Side-chain swaps in a nanobody against an IS110-like transposase protein

Our target was the transposase IS110-like N-terminal domain-containing protein from Bacillales.

Target sequence: MKLFVGIDVSSKDLNVCIMNHEGDTLQSFTATNSPDGAGFIRDRVLHFSDQYGVKEIQIGMESTSVYSSSGHVFS

Starting nanobody, numbered sequentially along the chain: QVQLVESGGGLVQAGGSLRLSCAASGSISSSYDMGWYRQAPGKQRELVAAISSSGGTAYADSVKGRFTLSRDNAKNTVYLQMNSLKPEDTAVYYCNVYGNDDYWGQGTQVTVSS

A model of the two together, with the target as the first chain:
Amino acid sequence: MKLFVGIDVSSKDLNVCIMNHEGDTLQSFTATNSPDGAGFIRDRVLHFSDQYGVKEIQIGMESTSVYSSSGHVFS
Amino acid sequence: QVQLVESGGGLVQAGGSLRLSCAASGSISSSYDMGWYRQAPGKQRELVAAISSSGGTAYADSVKGRFTLSRDNAKNTVYLQMNSLKPEDTAVYYCNVYGNDDYWGQGTQVTVSS
Repeated sequence: MKLFVGIDVSSKDLNVCIMNHEGDTLQSFTATNSPDGAGFIRDRVLHFSDQYGVKEIQIGMESTSVYSSSGHVFS
Repeated sequence: QVQLVESGGGLVQAGGSLRLSCAASGSISSSYDMGWYRQAPGKQRELVAAISSSGGTAYADSVKGRFTLSRDNAKNTVYLQMNSLKPEDTAVYYCNVYGNDDYWGQGTQVTVSS
């Protein structure tokens, strides 16, 4: 089994969808765009990886914003 | 040692509201992340909502806009306000200290009747 993780990145949010190779959504959620939010994504991906004995994880990230104010950094 | 006590579960009609509480006692640092998970019969435990010590959040898309997670650091308590409840929300809800995988509460049952 493979996991596919789609992440739509905006200045404030990470919109996440974790799917199997058949396109079934295992979980979808929205996290704050921050190191904390990335940690929540890692936890969920690891959970499904362990649960299904996954051999391969493919992560697709897409940013819809080319601008961020100078105060919007990952920290 | 950290102890987690969930409360606030119960039976409620669809469209209703409940507020779950998770009181943490012992030597829990405000740097720990807190979260709510749920498990329905025959299903895997899934994330409902999480909040970090610095205020970052995550919400399952199935509950976003209906559930609100908040934290009262003075009481070491995390609240999950659940509005517009649906039968699909029926599950045992667990509080957890993220980053410390052995710190789970006993769970509180939420049952939403149609």

Every structure and every effect on binding described here came from computational prediction, and none was measured.

1. We began with Y98F, which likely made the nanobody a tighter binder than the starting design. In the binder's CDR3, Y98 had rested against target D43. F98 kept that contact and also reached target F40, so removing the hydroxyl may have let the ring settle against a nonpolar neighbour. This mutant became the baseline, the best design so far, on which the next swaps were made.

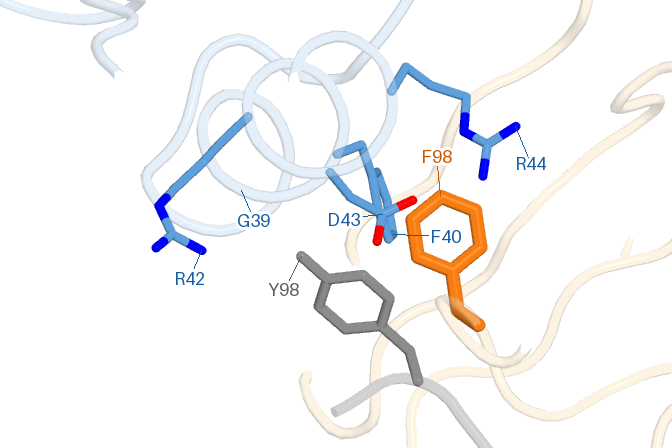
Y98F, with the old side chain in gray, the new one in orange, and target residues including F40, D43 and R44 in blue. Dashes in these pictures mark polar contacts in a single prediction; the text follows the consensus of the predictions, so the two can differ.

2. The mutant bearing S52L and F98I was predicted to stick to the target less well than the baseline. In CDR2, S52 had hydrogen-bonded to target D36. Leucine lay against D36 and F40 but could not make that bond, while binder S54 gained a contact with D36. In CDR3, I98 only grazed target F40, where F98 had met both F40 and D43. Either loss could have mattered, and we kept neither swap.

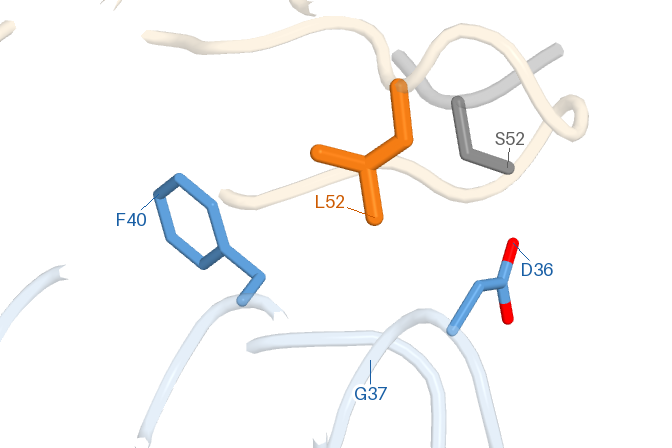
S52L beside target D36, G37 and F40.

3. Next came D33F with Y59F, a pair computed to be strongly affinity-reducing. In CDR1, D33 had only brushed target F40, whereas F33 leaned on both D36 and F40. Position 59 in CDR2 kept its backbone hydrogen bond with target T30. Elsewhere, binder F98 lost target F40, and binder L47 traded target R44 for F29 and F40. The new ring at 33 may have disturbed the packing around F40, but this mutant could not separate the two swaps. The baseline stood.

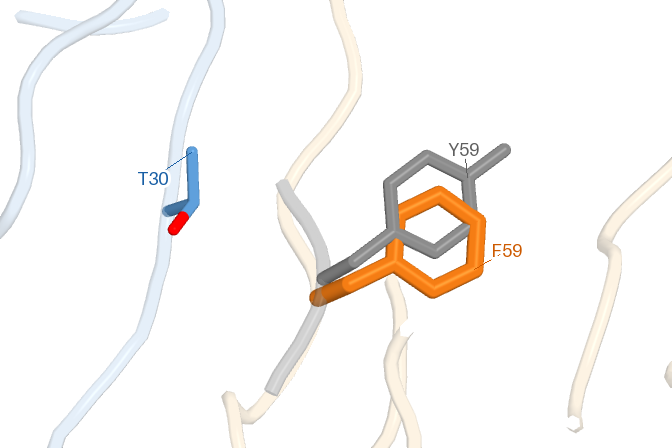
Y59F beside target T30.

4. With F98Y and G99T, both in CDR3, predicted binding went down. The restored tyrosine touched target D43 and H47 instead of F40 and D43, and T99 found no lasting partner where glycine had skimmed D43. Binder Y37 gained a hydrogen bond to target R44 and binder L47 met target F29, but binder D33 came close to the like-charged target D43. That repulsion, or the lost F40 contact, may have outweighed the gains, and both swaps were dropped.

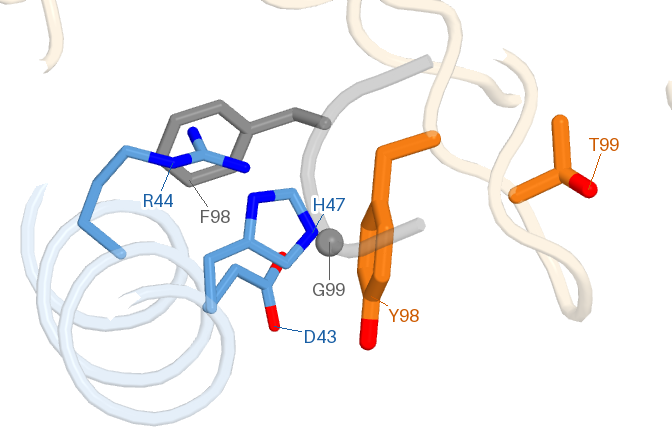
F98Y and G99T near target D43, R44 and H47, with the old binder laid onto the new pose.

5. S52L together with A58L likely made the nanobody a far looser binder than the baseline. Before these CDR2 swaps, S52 had hydrogen-bonded to target D36, and A58 had sat against target A31 and F40. The mutant could not be placed reliably on the target, so we had no new contacts to read. Crowding from two larger side chains was one possibility, and the baseline stayed as it was.

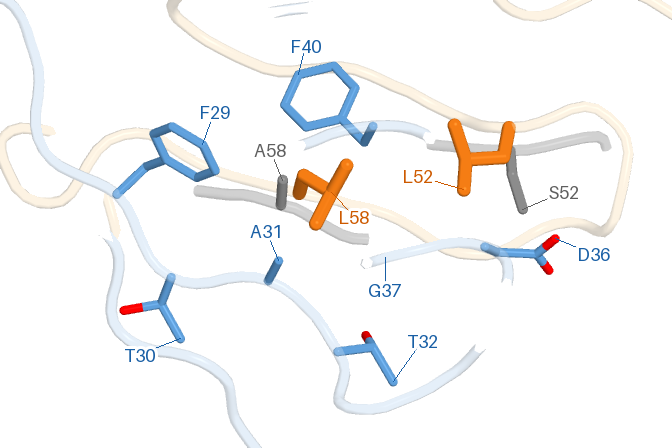
S52L and A58L with target residues including F29, A31, D36 and F40.

6. The mutant bearing S52G was predicted to hold the target better than the baseline. Glycine gave up the serine's hydrogen bond to target D36 and made only glancing contact with D36 and F40. In exchange, the backbones of binder S54 and G55 formed hydrogen bonds to D36. Removing the side chain probably let the loop close around that carboxylate, a benefit that seemed to outweigh the approach of binder D33 to the same negative charge. The baseline now carried S52G and Y98F.

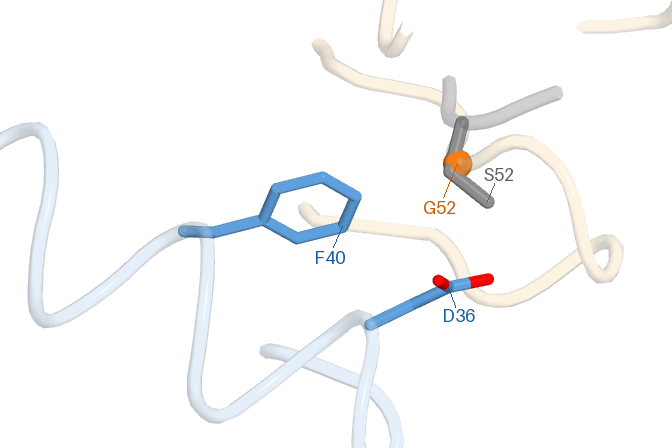
S52G beside target D36 and F40.

7. At the same position, G52L was computed to reduce affinity sharply. Leucine pressed against target D36 and F40, binder S54 gained a side-chain hydrogen bond to D36, and binder D33 no longer sat near that like charge. However, the backbone of binder G55 lost its bond to D36. The loop's close fit around D36 apparently mattered more than added nonpolar contact, so glycine stayed.

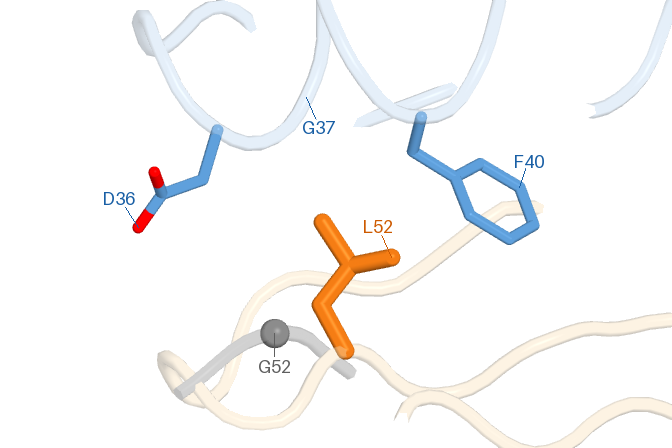
G52L beside target D36, G37 and F40.

8. With A58L and F98I, predicted binding went up. A58 had touched target A31 and F40, while L58 lay against F29 and F40, aromatic partners well suited to a larger aliphatic side chain. I98 kept target D43 but gave up F40. The leucine offered a plausible explanation, though neither swap was tested alone. Each had earlier fared badly alongside S52L, which suggested that L52 had been the liability in those mutants. Both joined G52 in the new baseline.

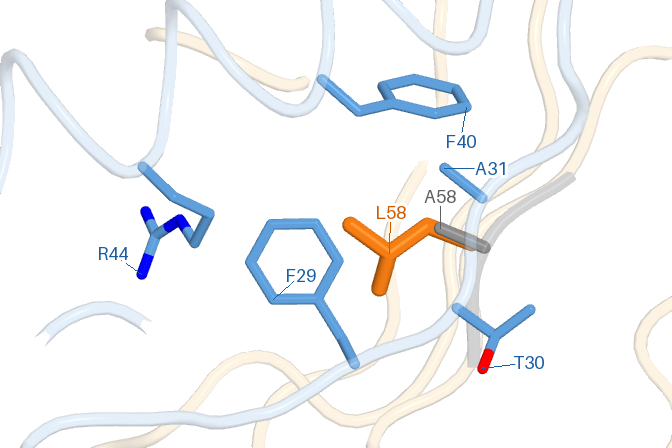
A58L among target residues including F29, A31 and F40.

9. D33M likely made the nanobody a much looser binder than this baseline. Binder D33 had rested on target F40, close to the negative charge of target D36. Methionine kept the F40 contact and removed the repulsion, yet in the framework, binder D61 lost its hydrogen bond to the backbone of target F29, and binder K64 lost its bond to target T30. The local contacts did not explain those distant losses. We kept the aspartate.

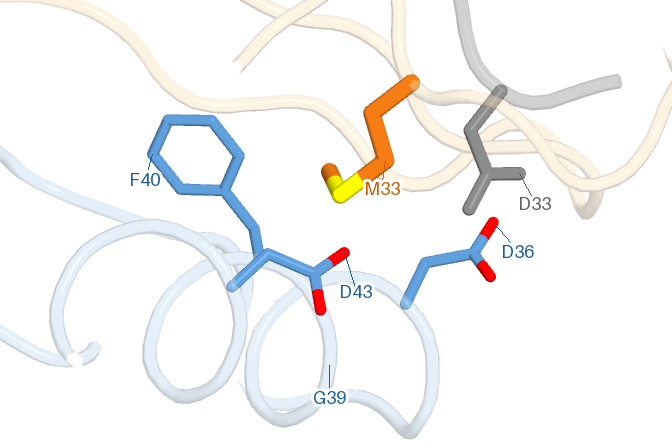
D33M near target D36, G39, F40 and D43.

10. The mutant bearing A50Y was predicted to stick far less well than the baseline. The methyl group of A50, in CDR2, had sat directly against target F40. With tyrosine there, no dependable arrangement of the complex emerged. A space that suited alanine probably had no room for a phenol ring, and the swap was discarded.

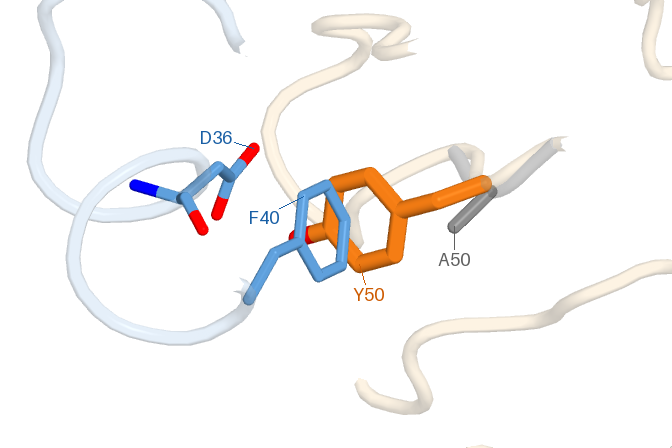
A50Y near target D36 and F40, with the mutant laid onto the earlier design's pose.

11. T57I, in CDR2, came out as strongly affinity-reducing in the prediction. T57 had hydrogen-bonded to target T32 through both its backbone and its hydroxyl. Isoleucine preserved the backbone bonds but had no hydroxyl to offer, and binder D61 also lost its bond to the backbone of target F29. This pointed to a need for a polar side chain beside the target strand, and threonine stayed.

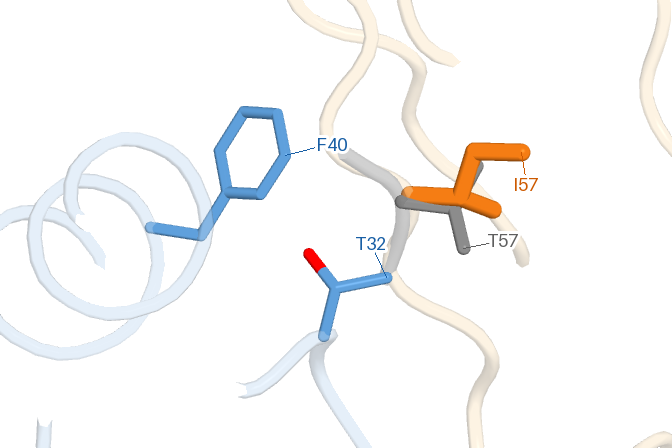
T57I beside target T32 and F40.

12. For I51V with G52D, predicted binding fell steeply. In the baseline's CDR2, I51 had just brushed target F40, and G52 had lightly touched D36 and F40. The mutant's position on the target was too uncertain to interpret. An aspartate at 52 would have brought bulk and negative charge next to target D36, a plausible cause, though I51V could have contributed. Neither swap went forward.

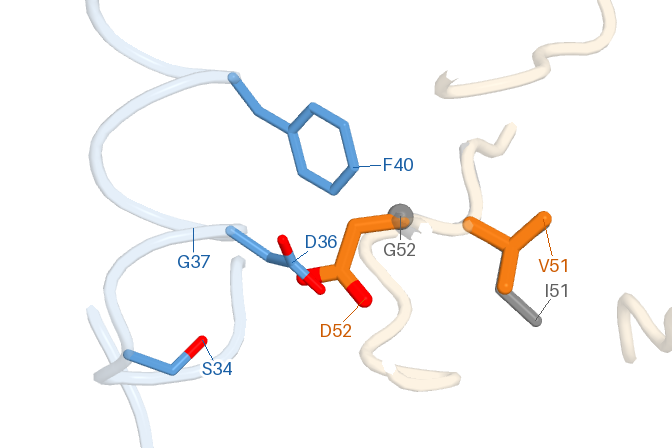
I51V and G52D near target S34, D36 and F40, with the mutant laid onto the earlier design's pose.

13. A50L with I51F likely left the nanobody a far looser binder than the baseline. Binder A50 had nestled against target F40, with binder I51 at the fringe of that contact. Enlarging both gave no trustworthy model of the complex. The result agreed with the tight space suggested by A50Y, although the second swap prevented us from blaming position 50 alone. The baseline was unchanged.

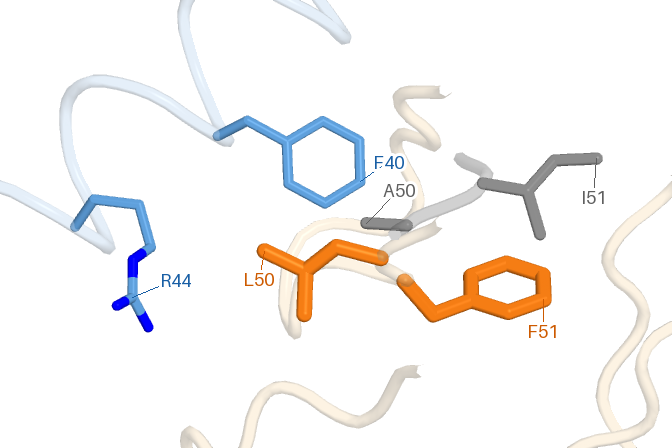
A50L and I51F near target F40 and R44.

14. The mutant bearing T57V was expected to hold the target far more weakly than the baseline. Valine has nearly the shape of threonine, but a methyl replaced the hydroxyl that had bonded to target T32. No reliable placement was found, and the contacts did not explain why isoleucine had retained one. Together, the two mutants suggested that branched shape was not enough without the hydroxyl, so T57 remained.

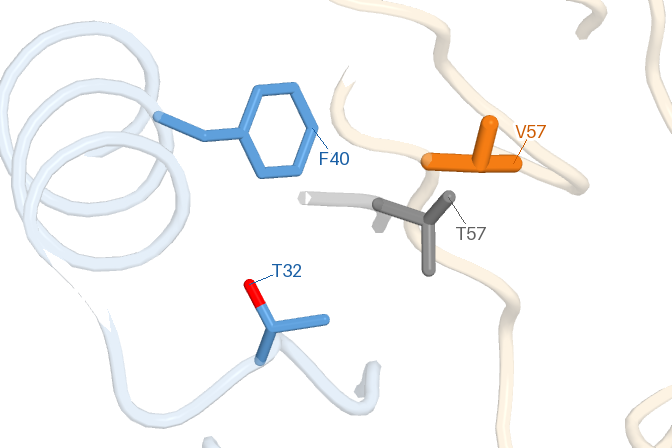
T57V beside target T32 and F40.

15. With G52P and S54H, modelled binding dropped a long way. Binder G52 had skimmed target D36 and F40, while the backbone of binder S54 had hydrogen-bonded to D36. The mutant yielded no credible bound structure. Proline could have restricted the loop's shape, or histidine could have crowded it, and we could not tell which. Both swaps were set aside.

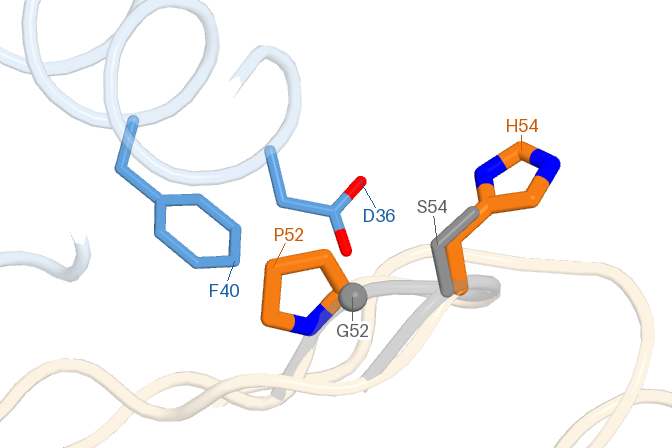
G52P and S54H near target D36 and F40, with the mutant laid onto the earlier design's pose.

16. G56T likely made the nanobody bind much more loosely than the baseline. In CDR2, G56 had offered a backbone hydrogen bond to target D36. Threonine instead touched target T32, D36 and F40 and hydrogen-bonded to target S34. Binder S54 gained a side-chain bond to D36, and binder D33 was no longer close to that charge. But the backbone bonds from binder positions 54, 55 and 56 to D36 all disappeared, and the new contacts apparently could not replace them. We kept the glycine.

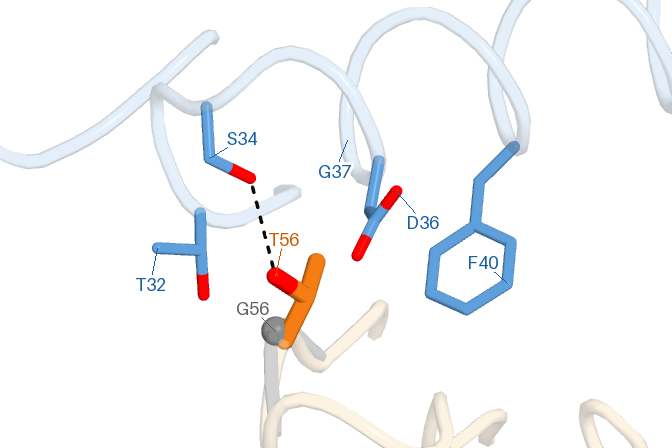
G56T among target residues including T32, S34, D36 and F40.

17. G52N with Y59A was computed to lower affinity greatly. Binder G52 had made slight contact with target D36 and F40, and binder Y59 had paired its backbone with target T30. The mutant complex was too uncertain to supply new contacts. Asparagine may have crowded the loop, while losing the tyrosine ring may have left the pairing strand less well supported. Neither swap was kept.

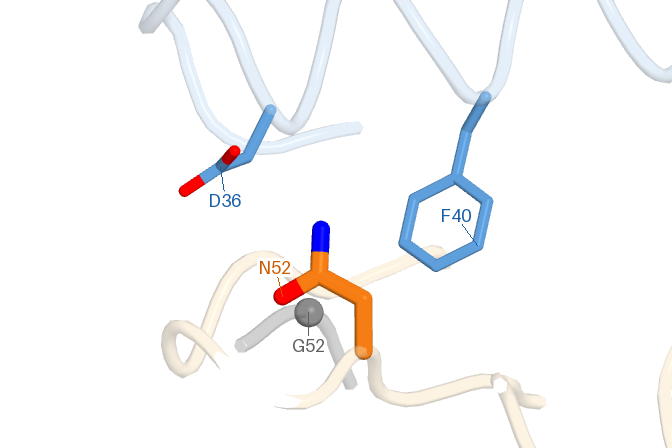
G52N beside target D36 and F40.

The best design overall was mutant 8, which differed from the start by S52G, A58L and Y98I. It was predicted to bind far better than the starting nanobody, and its interface was modelled with confidence.

Final sequence: QVQLVESGGGLVQAGGSLRLSCAASGSISSSYDMGWYRQAPGKQRELVAAIGSSGGTLYADSVKGRFTLSRDNAKNTVYLQMNSLKPEDTAVYYCNVIGNDDYWGQGTQVTVSS

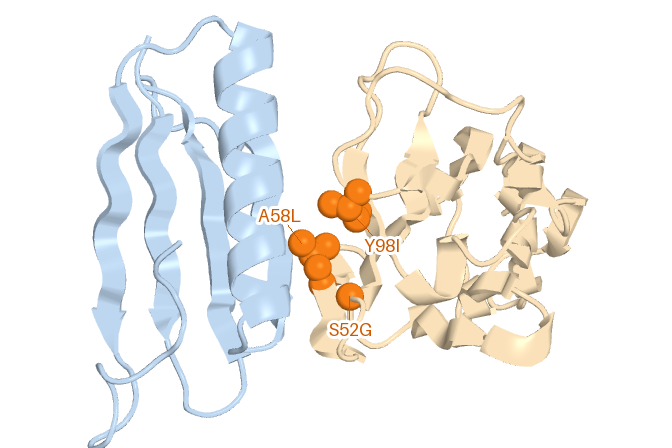
The whole final complex, with the target in pale blue, the binder in pale orange, and the side chains that differ from the start as orange spheres.

So what did this target want from a binder? The predictions favored a compact CDR2 loop that offered the backbone of S54, G55 and G56 to target D36, with glycine at binder positions 52 and 56. They also favored pairing along the target's strand, with binder T57 meeting target T32, binder Y59 and K64 meeting T30, and binder D61 spanning S28 to T30. At position 57, threonine's hydroxyl appeared to be needed as well as its backbone.

Around target F40, the predictions favored a small alanine at binder position 50 and aspartate at 33, despite the nearby like charge. Leucine at 58, lying against target F29 and F40, did well in combination with isoleucine at 98, a position where phenylalanine had earlier beaten tyrosine. Binder L47 and Q44 added framework contacts, the former with target Q27 and R44 and the latter with Q51, but neither was varied.

The changes to avoid, on these predictions, were added bulk at binder positions 50, 52 or 56, a large nonpolar residue at 33, and a nonpolar replacement at 57. Extra side-chain contact was a poor trade whenever it cost the loop its backbone hydrogen bonds to target D36.